Nanobody substitutions against a Streptomyces monooxygenase reductase subunit

The target was the reductase subunit of a Streptomyces flavin-dependent monooxygenase, or possibly one domain of it. The site comprised a helix and the loops and strands beside it.

Target sequence: MIVRVTGTDVVIEGGDDLTRLHVATALAPDAATQVLCRARVGRLADDGTVLLDLEALRVRASEWDVPDGWGARWQAMIDFAGRKGWLSADGRSVQAHVEWEG

Starting nanobody: QVQLQESGGGLVQAGGSLRLSCTASGRTDRIVLMGWFRQAPGKEREFVATVRWSTGSTDYADSVKGRFTISRDNAKNTVYLQMNSLKPEDTAVYYCAALVEGSSPDLWLEYYWGQGTQVTVSS

This is the structural model for those sequences.
């Protein structure tokens, strides 16, 4: 799953691909941060990663009909992130790397 | 790497039962999710059932709920699919699948698949 930050919104690409998660943007960091914050999807962290709100992502990624078994795969992705220490302390957010395209 | 070996397929009459097995070998300590998919002739591969490795929590396709039961044996790195009340529409190749922790920052999970086992349900 790719979280694409455009000039106006956050778009989910590959919402059924739960084997990967990263943020992609052609925006500069300050502009990307403003879009993420306005969309209530996440924020840029000091280390250059994005802290993503998992419920906001889940809702956006499952906005369309998803195949049977998607929910279990979603939980598997979170289980992995938890083992890596990439979840926030409350378990509501996940760290993801950013691909800067600009 | 994870290798998956399926067994237990065959021919059975409608209303009958089969039990499929899938044993994982290799980097089995990194398994996150295991389960079963199936593919009937002329159809896309579809989800059947999964079990989360950390919790034992199960999930089923609506078409098999109440008839199929997935279970695991952690000591043997094996998952089972007990298929009861089989119908002709359950006829398919059944594939074992595993989601395993990936080795790179760009790929969190990797799919591994078995070779498939044929299940044929005659009327």
């Amino acid at each position: 799953m790719i979280v694409r930050v455009t000039g106006t919104d956050v778009v989910i690409e590959g919402g059924d691909d739960l084997t990967r998660l990263h943020v992609a943007t052609a925006l500069a960091p300050d502009a990307a941060t403003q879009v993420l914050c306005r969309a209530r999807v996440g924020r840029l962290a000091d280390d250059g990663t994005v802290l993503l709100d998992l419920e906001a992502l889940r809702v956006r990624a499952s906005e369309w009909d998803v195949p049977d078994g998607w929910g279990a795969r979603w939980q598997a992705m979170i289980d992995f992130a938890g083992r890596k220490g990439w979840l926030s302390a409350d378990g509501r957010s996940v760290q993801a790397h950013v691909e800067w395209e600009g | 790497q994870v290798q998956l070996q399926e067994s237990g397929g065959g021919l059975v009459q409608a209303g009958g039962s089969l039990r499929l097995s899938c044993t994982a070998s290799g980097r089995t300590d990194r398994i996150v999710l295991m389960g079963w998919f199936r593919q009937a002739p002329g159809k896309e591969r579809e989800f059947v059932a999964t079990v989360r490795w950390s919790t034992g929590s199960t999930d089923y396709a609506d078409s098999v709920k109440g008839r199929f039961t997935i279970s695991r044996d952690n000591a043997k790195n094996t998952v089972y699919l007990q298929m009861n009340s089989l119908k002709p529409e359950d006829t398919a190749v059944y594939y074992c699948a595993a989601l395993v922790e990936g080795s790179s920052p760009d790929l969190w999970l990797e799919y591994y698949w078995g070779q498939g086992t044929q299940v044929t349900v005659s009327s």

All structures, gains and losses described here were computed, not measured. Numbering runs sequentially along each chain, without an antibody scheme. Substitutions were always in the binder, and "the parent" means the best design up to that point.

Initially, the binder's CDR3 residues Trp108 and Leu109 made backbone hydrogen bonds with target Thr19. Trp108 lay against target Arg20, Leu21, Met77, Phe80, Ala81, Trp86 and Val94, and Leu109 against Thr19, Ala76 and Phe80. CDR1 and CDR2 met the helix.

Leu33Gln/Gly102Arg/Trp108Phe gave much lower predicted affinity. No reliable pose emerged, so only the old contacts offered clues. CDR1 Leu33 had rested on target Ala72, Arg73 and Ala76, where glutamine may have been too polar, and phenylalanine may have underfilled the tryptophan's pocket.

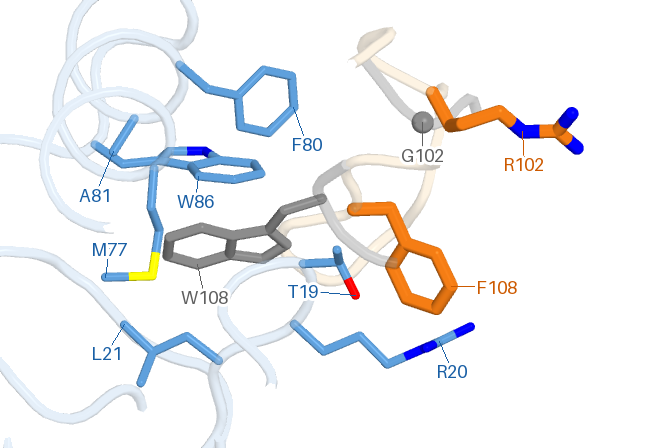
Trp108Phe and Gly102Arg, with old side chains gray, new ones orange, and target residues including Met77, Phe80 and Trp86 blue. Only one of the repeated predictions is pictured each time, with dashes for its possible hydrogen bonds; the text goes by what most predictions agree on, which may be fewer bonds.

Asp106Thr/Leu107Thr/Tyr111Leu, all in CDR3, was disfavored by the calculation. Leu107 and Tyr111 had both leaned on target Thr19, whereas Thr107 only grazed it and Leu111 made no lasting contact. Reduced coverage of this loop was a plausible cause.

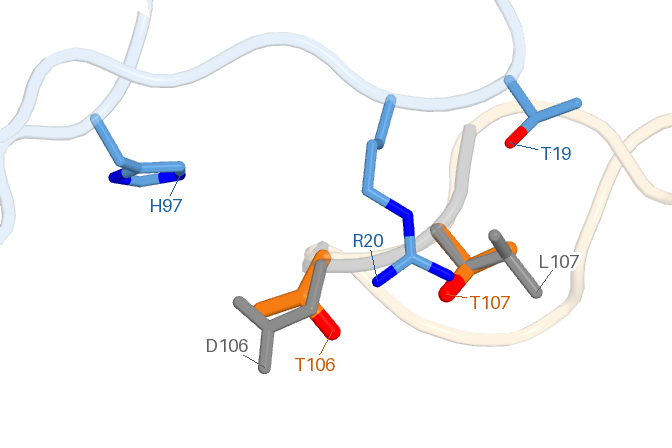
Leu107Thr and Asp106Thr with target Thr19, Arg20 and His97.

With Asp59Glu/Trp108Tyr/Leu109Arg, predicted affinity was far lower. The complex could not be modelled with confidence. CDR2 Asp59 had hardly touched the target, so the likelier problems were a smaller ring at 108 and a charge where Leu109 had met nonpolar surface.

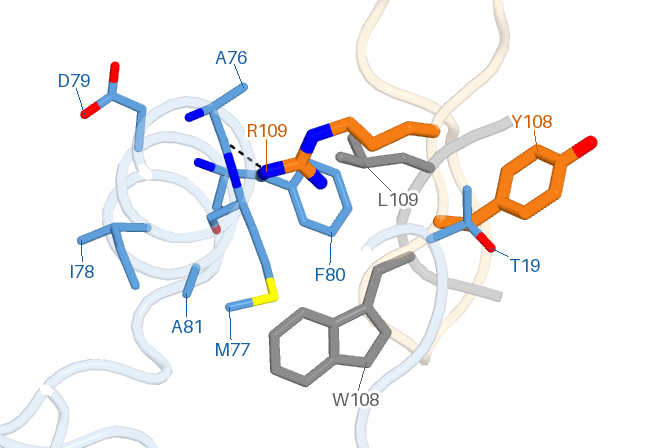
Trp108Tyr and Leu109Arg with target Thr19, Ala76, Met77 and Phe80.

The calculation strongly disfavored Arg52Lys/Gly102Phe/Trp108Leu and left its placement uncertain. CDR2 Arg52 had lain along target Gln75 and formed a salt bridge with Asp79. Lysine kept the charge with less reach, while leucine lacked tryptophan's broad face, and either could have mattered.

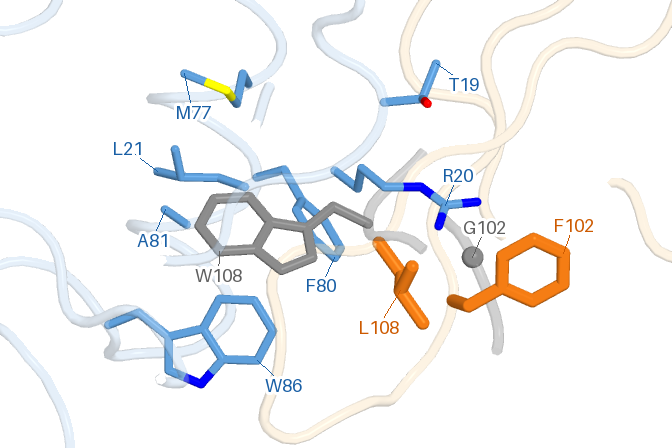
Trp108Leu and Gly102Phe with target Leu21, Phe80 and Trp86.

Asp106Gly/Leu107Ile/Trp108Glu had lower predicted affinity than the parent. Glu108 stayed largely outside the pocket, and Ile107 moved in against target Leu21, Met77, Phe80 and Trp86, making a backbone hydrogen bond with Leu21. This hydrophobic stand-in, perhaps helped by glycine's flexibility, may have limited the loss.

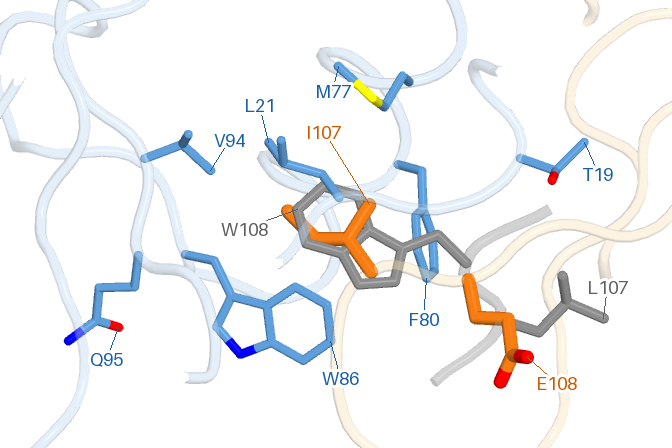
Trp108Glu and Leu107Ile with target Leu21, Met77, Phe80 and Trp86.

Leu99Pro/Leu107Ser/Leu109Phe was heavily disfavored, with no dependable pose. Binder Leu99 had contacted target Arg73, and the other two leucines Thr19. Proline could have distorted CDR3, serine offered less nonpolar surface, and phenylalanine may have crowded the helix.

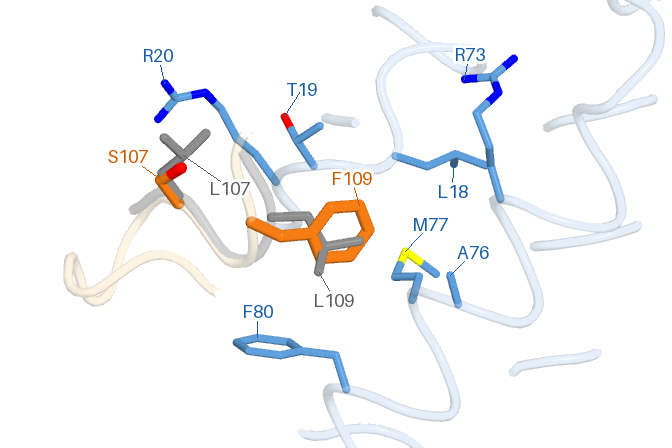
Leu109Phe and Leu107Ser with target Thr19, Ala76 and Phe80.

For Leu33Tyr/Arg52Lys/Trp108Ile, predicted affinity was much lower and the binding geometry unresolved. The design altered the helix contact at 33, the partner of target Asp79 and the pocket residue together, so their effects could not be separated.

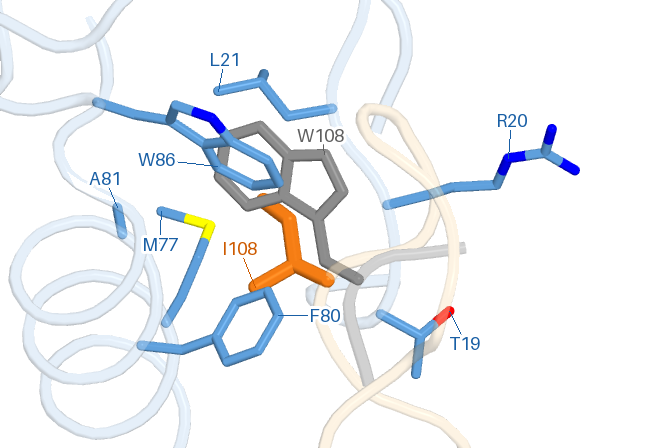
Trp108Ile with target Leu21, Met77, Phe80 and Trp86.

Val32Phe/Glu101Ile/Leu109Val was strongly disfavored and could not be placed reliably. CDR1 Val32 had touched target Ala76, and CDR3 Glu101 had paired with target Arg83. Isoleucine could not keep that salt bridge, and valine at 109 may have been too short to replace leucine.

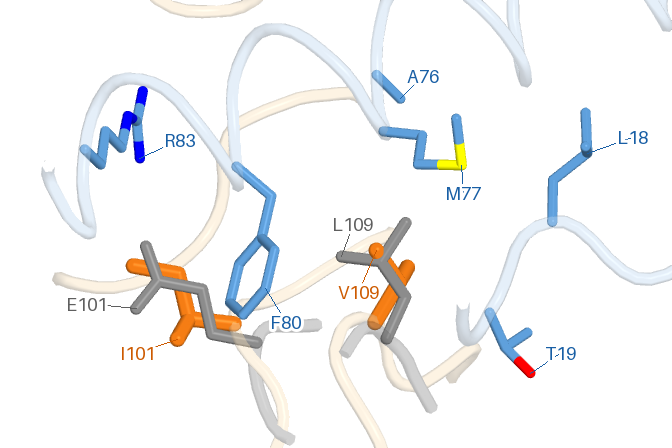
Leu109Val and Glu101Ile with target Thr19, Phe80 and Arg83.

Asp106Ile/Trp108Phe/Leu109Trp came out far lower in predicted affinity, without a trustworthy pose. Asp106 had only brushed the target. Shrinking 108 while enlarging 109 kept both hydrophobic, which suggested that shape mattered too.

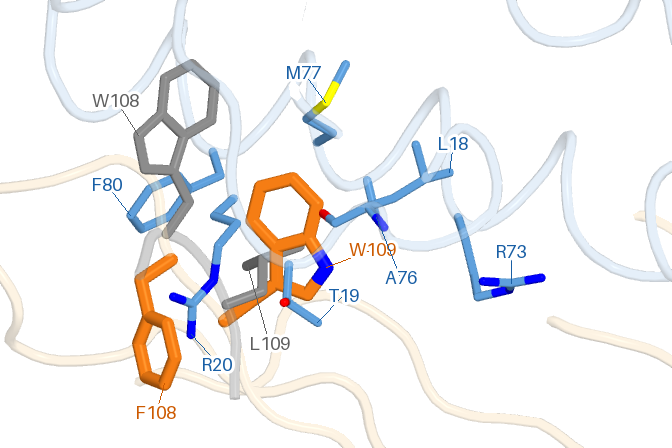
Trp108Phe and Leu109Trp with target Thr19, Ala76, Met77 and Phe80.

The calculation heavily disfavored Val32Glu/Pro105Tyr/Trp108Val. Glu32 gained a salt bridge with target Arg83, and Tyr105 grazed target Trp86, but Val108 kept almost none of tryptophan's packing. The new contacts apparently could not repay that loss.

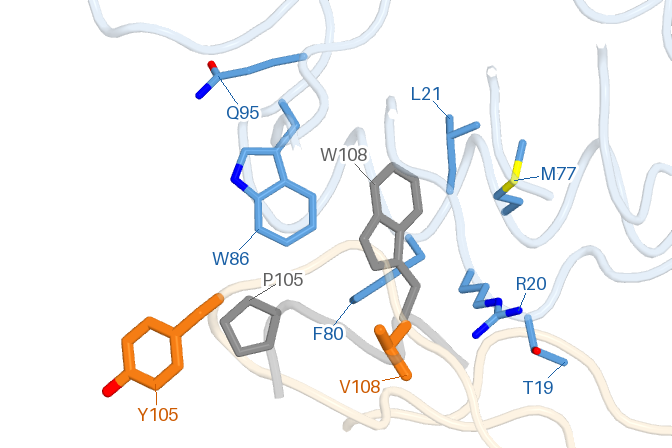
Trp108Val and Pro105Tyr with target Thr19, Phe80 and Trp86.

Arg30Ile/Pro105Arg/Leu107Val gave higher predicted affinity and became the parent. In CDR3, Arg105 lay against target His97, where proline had made no stable contact, and neighboring Asp106 gained a hydrogen bond to that histidine. Framework Ala61 and Asp62 gained contacts with target Asp68. Val107 touched target Thr19 less than leucine had, and CDR1 position 30 remained off the interface. The wider footprint may have explained the gain, though no substitution was tested alone.

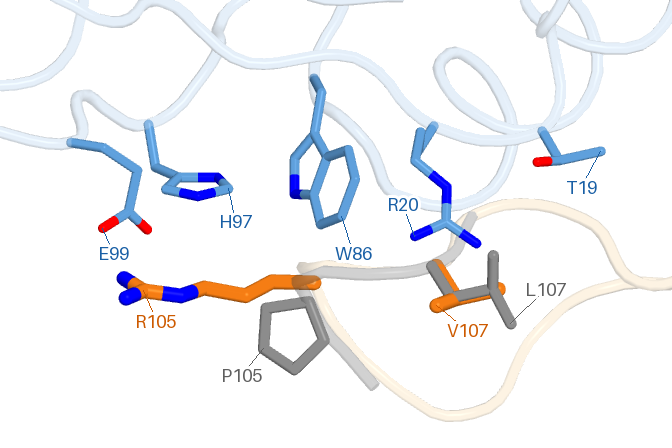
Leu107Val and Pro105Arg with target Thr19, Arg20 and His97.

On this parent, Leu33Tyr/Leu99Arg/Asp106Gln was strongly disfavored and yielded no convincing pose. Tyrosine may have crowded the helix, arginine at 99 may have been repelled by target Arg73, and replacing Asp106 put its hydrogen bond at risk.

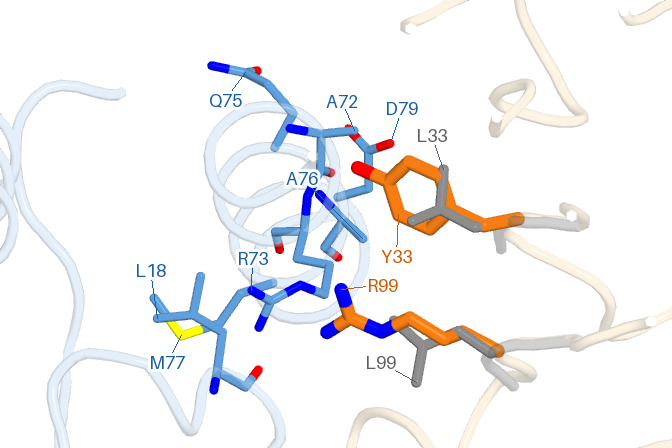
Leu33Tyr and Leu99Arg overlaid on the parent's pose, with target Ala72, Arg73 and Ala76.

Leu99His/Glu101Asp/Arg105His made predicted affinity much lower. His99 reached target Arg73, and Asp101 kept the salt bridge with target Arg83. However, residue 105 moved from target His97 to Trp86, Asp106 lost its hydrogen bond, and Leu109 lost its packing against target Phe80, suggesting a less well seated CDR3.

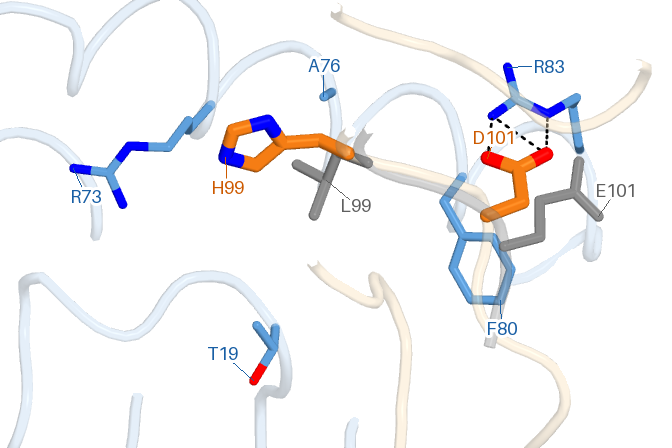
Glu101Asp and Leu99His with target Arg73, Phe80 and Arg83.

Asp29Asn/Val107Ile/Leu109Ile was heavily disfavored by the calculation. Positions 29 and 107 had little contact before or after. Ile109 kept the backbone bond with target Thr19 but no longer packed against Ala76, Met77 or Phe80. Branching closer to the backbone probably suited this spot poorly, even at the same side-chain size.

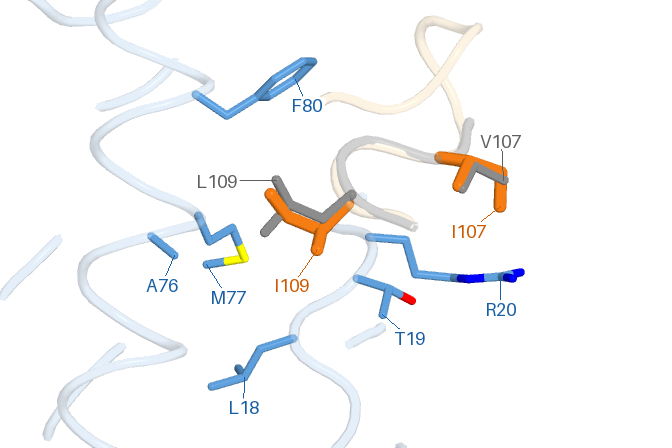
Leu109Ile and Val107Ile with target Thr19, Ala76, Met77 and Phe80.

With Asp59Glu/Leu99Ile/Tyr111His, predicted affinity was far lower. Glu59 gained hydrogen bonds to the backbone of target Gly69 and Ala72, Ile99 met target Arg73, and His111 stayed on target Thr19. These contacts did not explain the result.

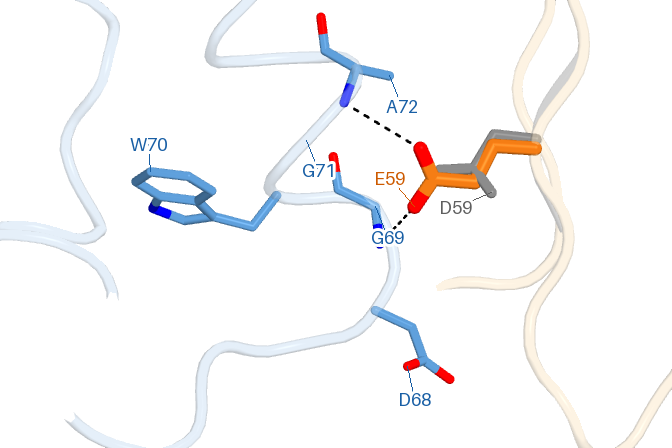
Asp59Glu with target Asp68, Gly69 and Ala72.

The calculation strongly disfavored Arg52Pro/Arg105Phe/Asp106Thr. Phe105 lay against target Trp86 and His97, but Pro52 lost the salt bridge to target Asp79 and Thr106 the hydrogen bond to His97. Those polar losses may have outweighed the added aromatic packing.

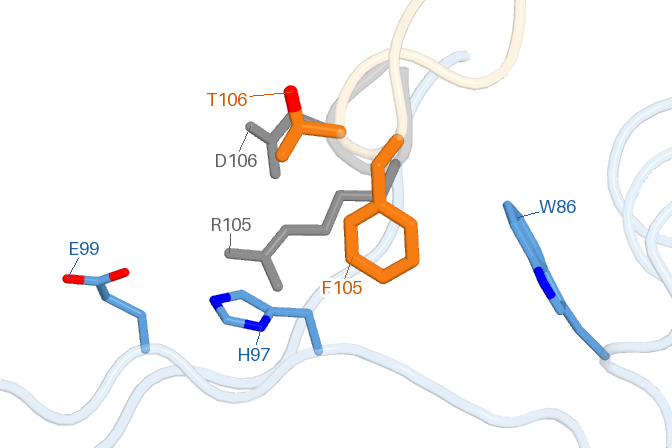
Asp106Thr and Arg105Phe with target Trp86, His97 and Glu99.

Val32Phe/Asp106Glu/Tyr111Trp was favored by the calculation and carried forward. Where valine had touched target Ala76, Phe32 spread over Asp79, Phe80 and Arg83, while residue 111 moved from target Thr19 to Arg73. Glu106 gave up the bond to target His97 but also escaped the like charge of target Glu99. Binder Asp29 gained a hydrogen bond with target Arg83 as Glu101 lost its salt bridge there. Broader aromatic coverage of the helix plausibly helped, and Val32Phe's earlier appearance in a disfavored design showed how much accompanying substitutions could matter.

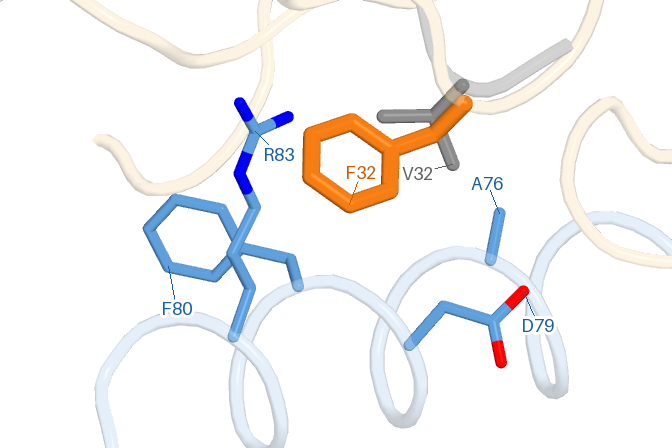
Val32Phe with target Ala76, Asp79, Phe80 and Arg83.

Arg52Thr/Leu99Thr/Leu109Ser had much lower predicted affinity than the new parent, and its pose was uncertain. Threonine could not reproduce Arg52's salt bridge, and serine was probably too small and polar for Leu109's place against target Ala76, Met77 and Phe80.

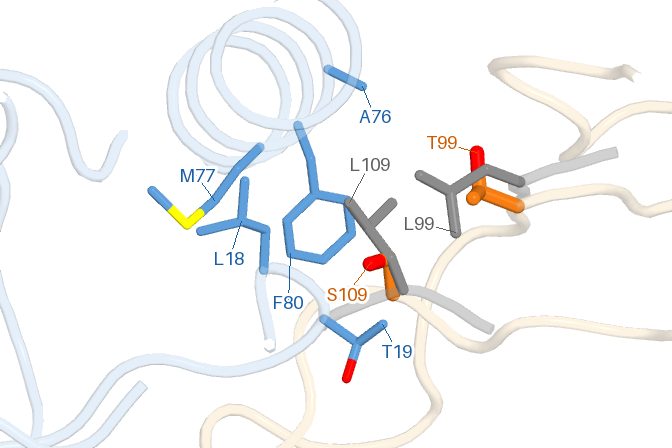
Leu109Ser and Leu99Thr with target Thr19, Ala76, Met77 and Phe80.

Thr50Arg/Leu99Met/Leu109Val was heavily disfavored. CDR2 Arg50 hydrogen-bonded to the backbone of target Ala72 and Met99 packed against target Ala76, both previously glancing contacts. But the binder shifted, Leu33 lost target Ala72 and Arg73, and Val109 lost target Ala76 and Met77. The rearrangement seemingly cost more than it added.

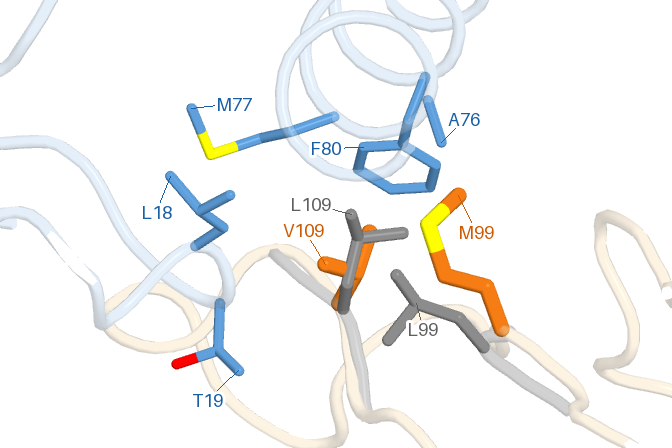
Leu109Val and Leu99Met with target Thr19, Ala76 and Phe80.

The best design overall carried Arg30Ile/Val32Phe/Pro105Arg/Asp106Glu/Leu107Val/Tyr111Trp, and its predicted affinity was much higher than the starting nanobody's.

Final sequence: QVQLQESGGGLVQAGGSLRLSCTASGRTDIIFLMGWFRQAPGKEREFVATVRWSTGSTDYADSVKGRFTISRDNAKNTVYLQMNSLKPEDTAVYYCAALVEGSSREVWLEWYWGQGTQVTVSS

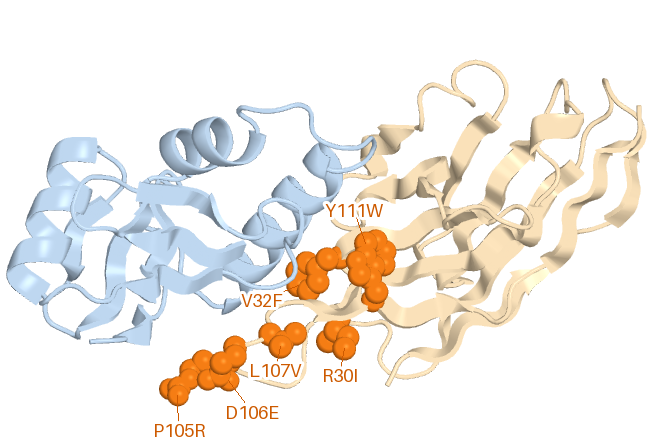
The final complex, with the target pale blue, the binder pale orange and the substituted side chains as orange spheres.

The predictions favored a binder anchored by Trp108 in the pocket lined by target Leu21, Met77, Phe80 and Trp86, with Leu109 against the helix and both backbones bonded to target Thr19. Along the helix, they favored compact, nonpolar Leu33, Arg52 and Ser54 as polar partners for target Asp79, and large aromatics at 32 and 111. Acidic Glu101 ended up paired with target Lys84, while binder positions 105 to 107 had room for change.

Because substitutions came in threes, these preferences remained inferences. Still, every design that replaced binder Trp108, Leu109, Arg52, Leu33 or Leu99 was disfavored. The predictions argued most against shrinking, reshaping or charging the two anchors, even in exchange for new hydrogen bonds or salt bridges elsewhere.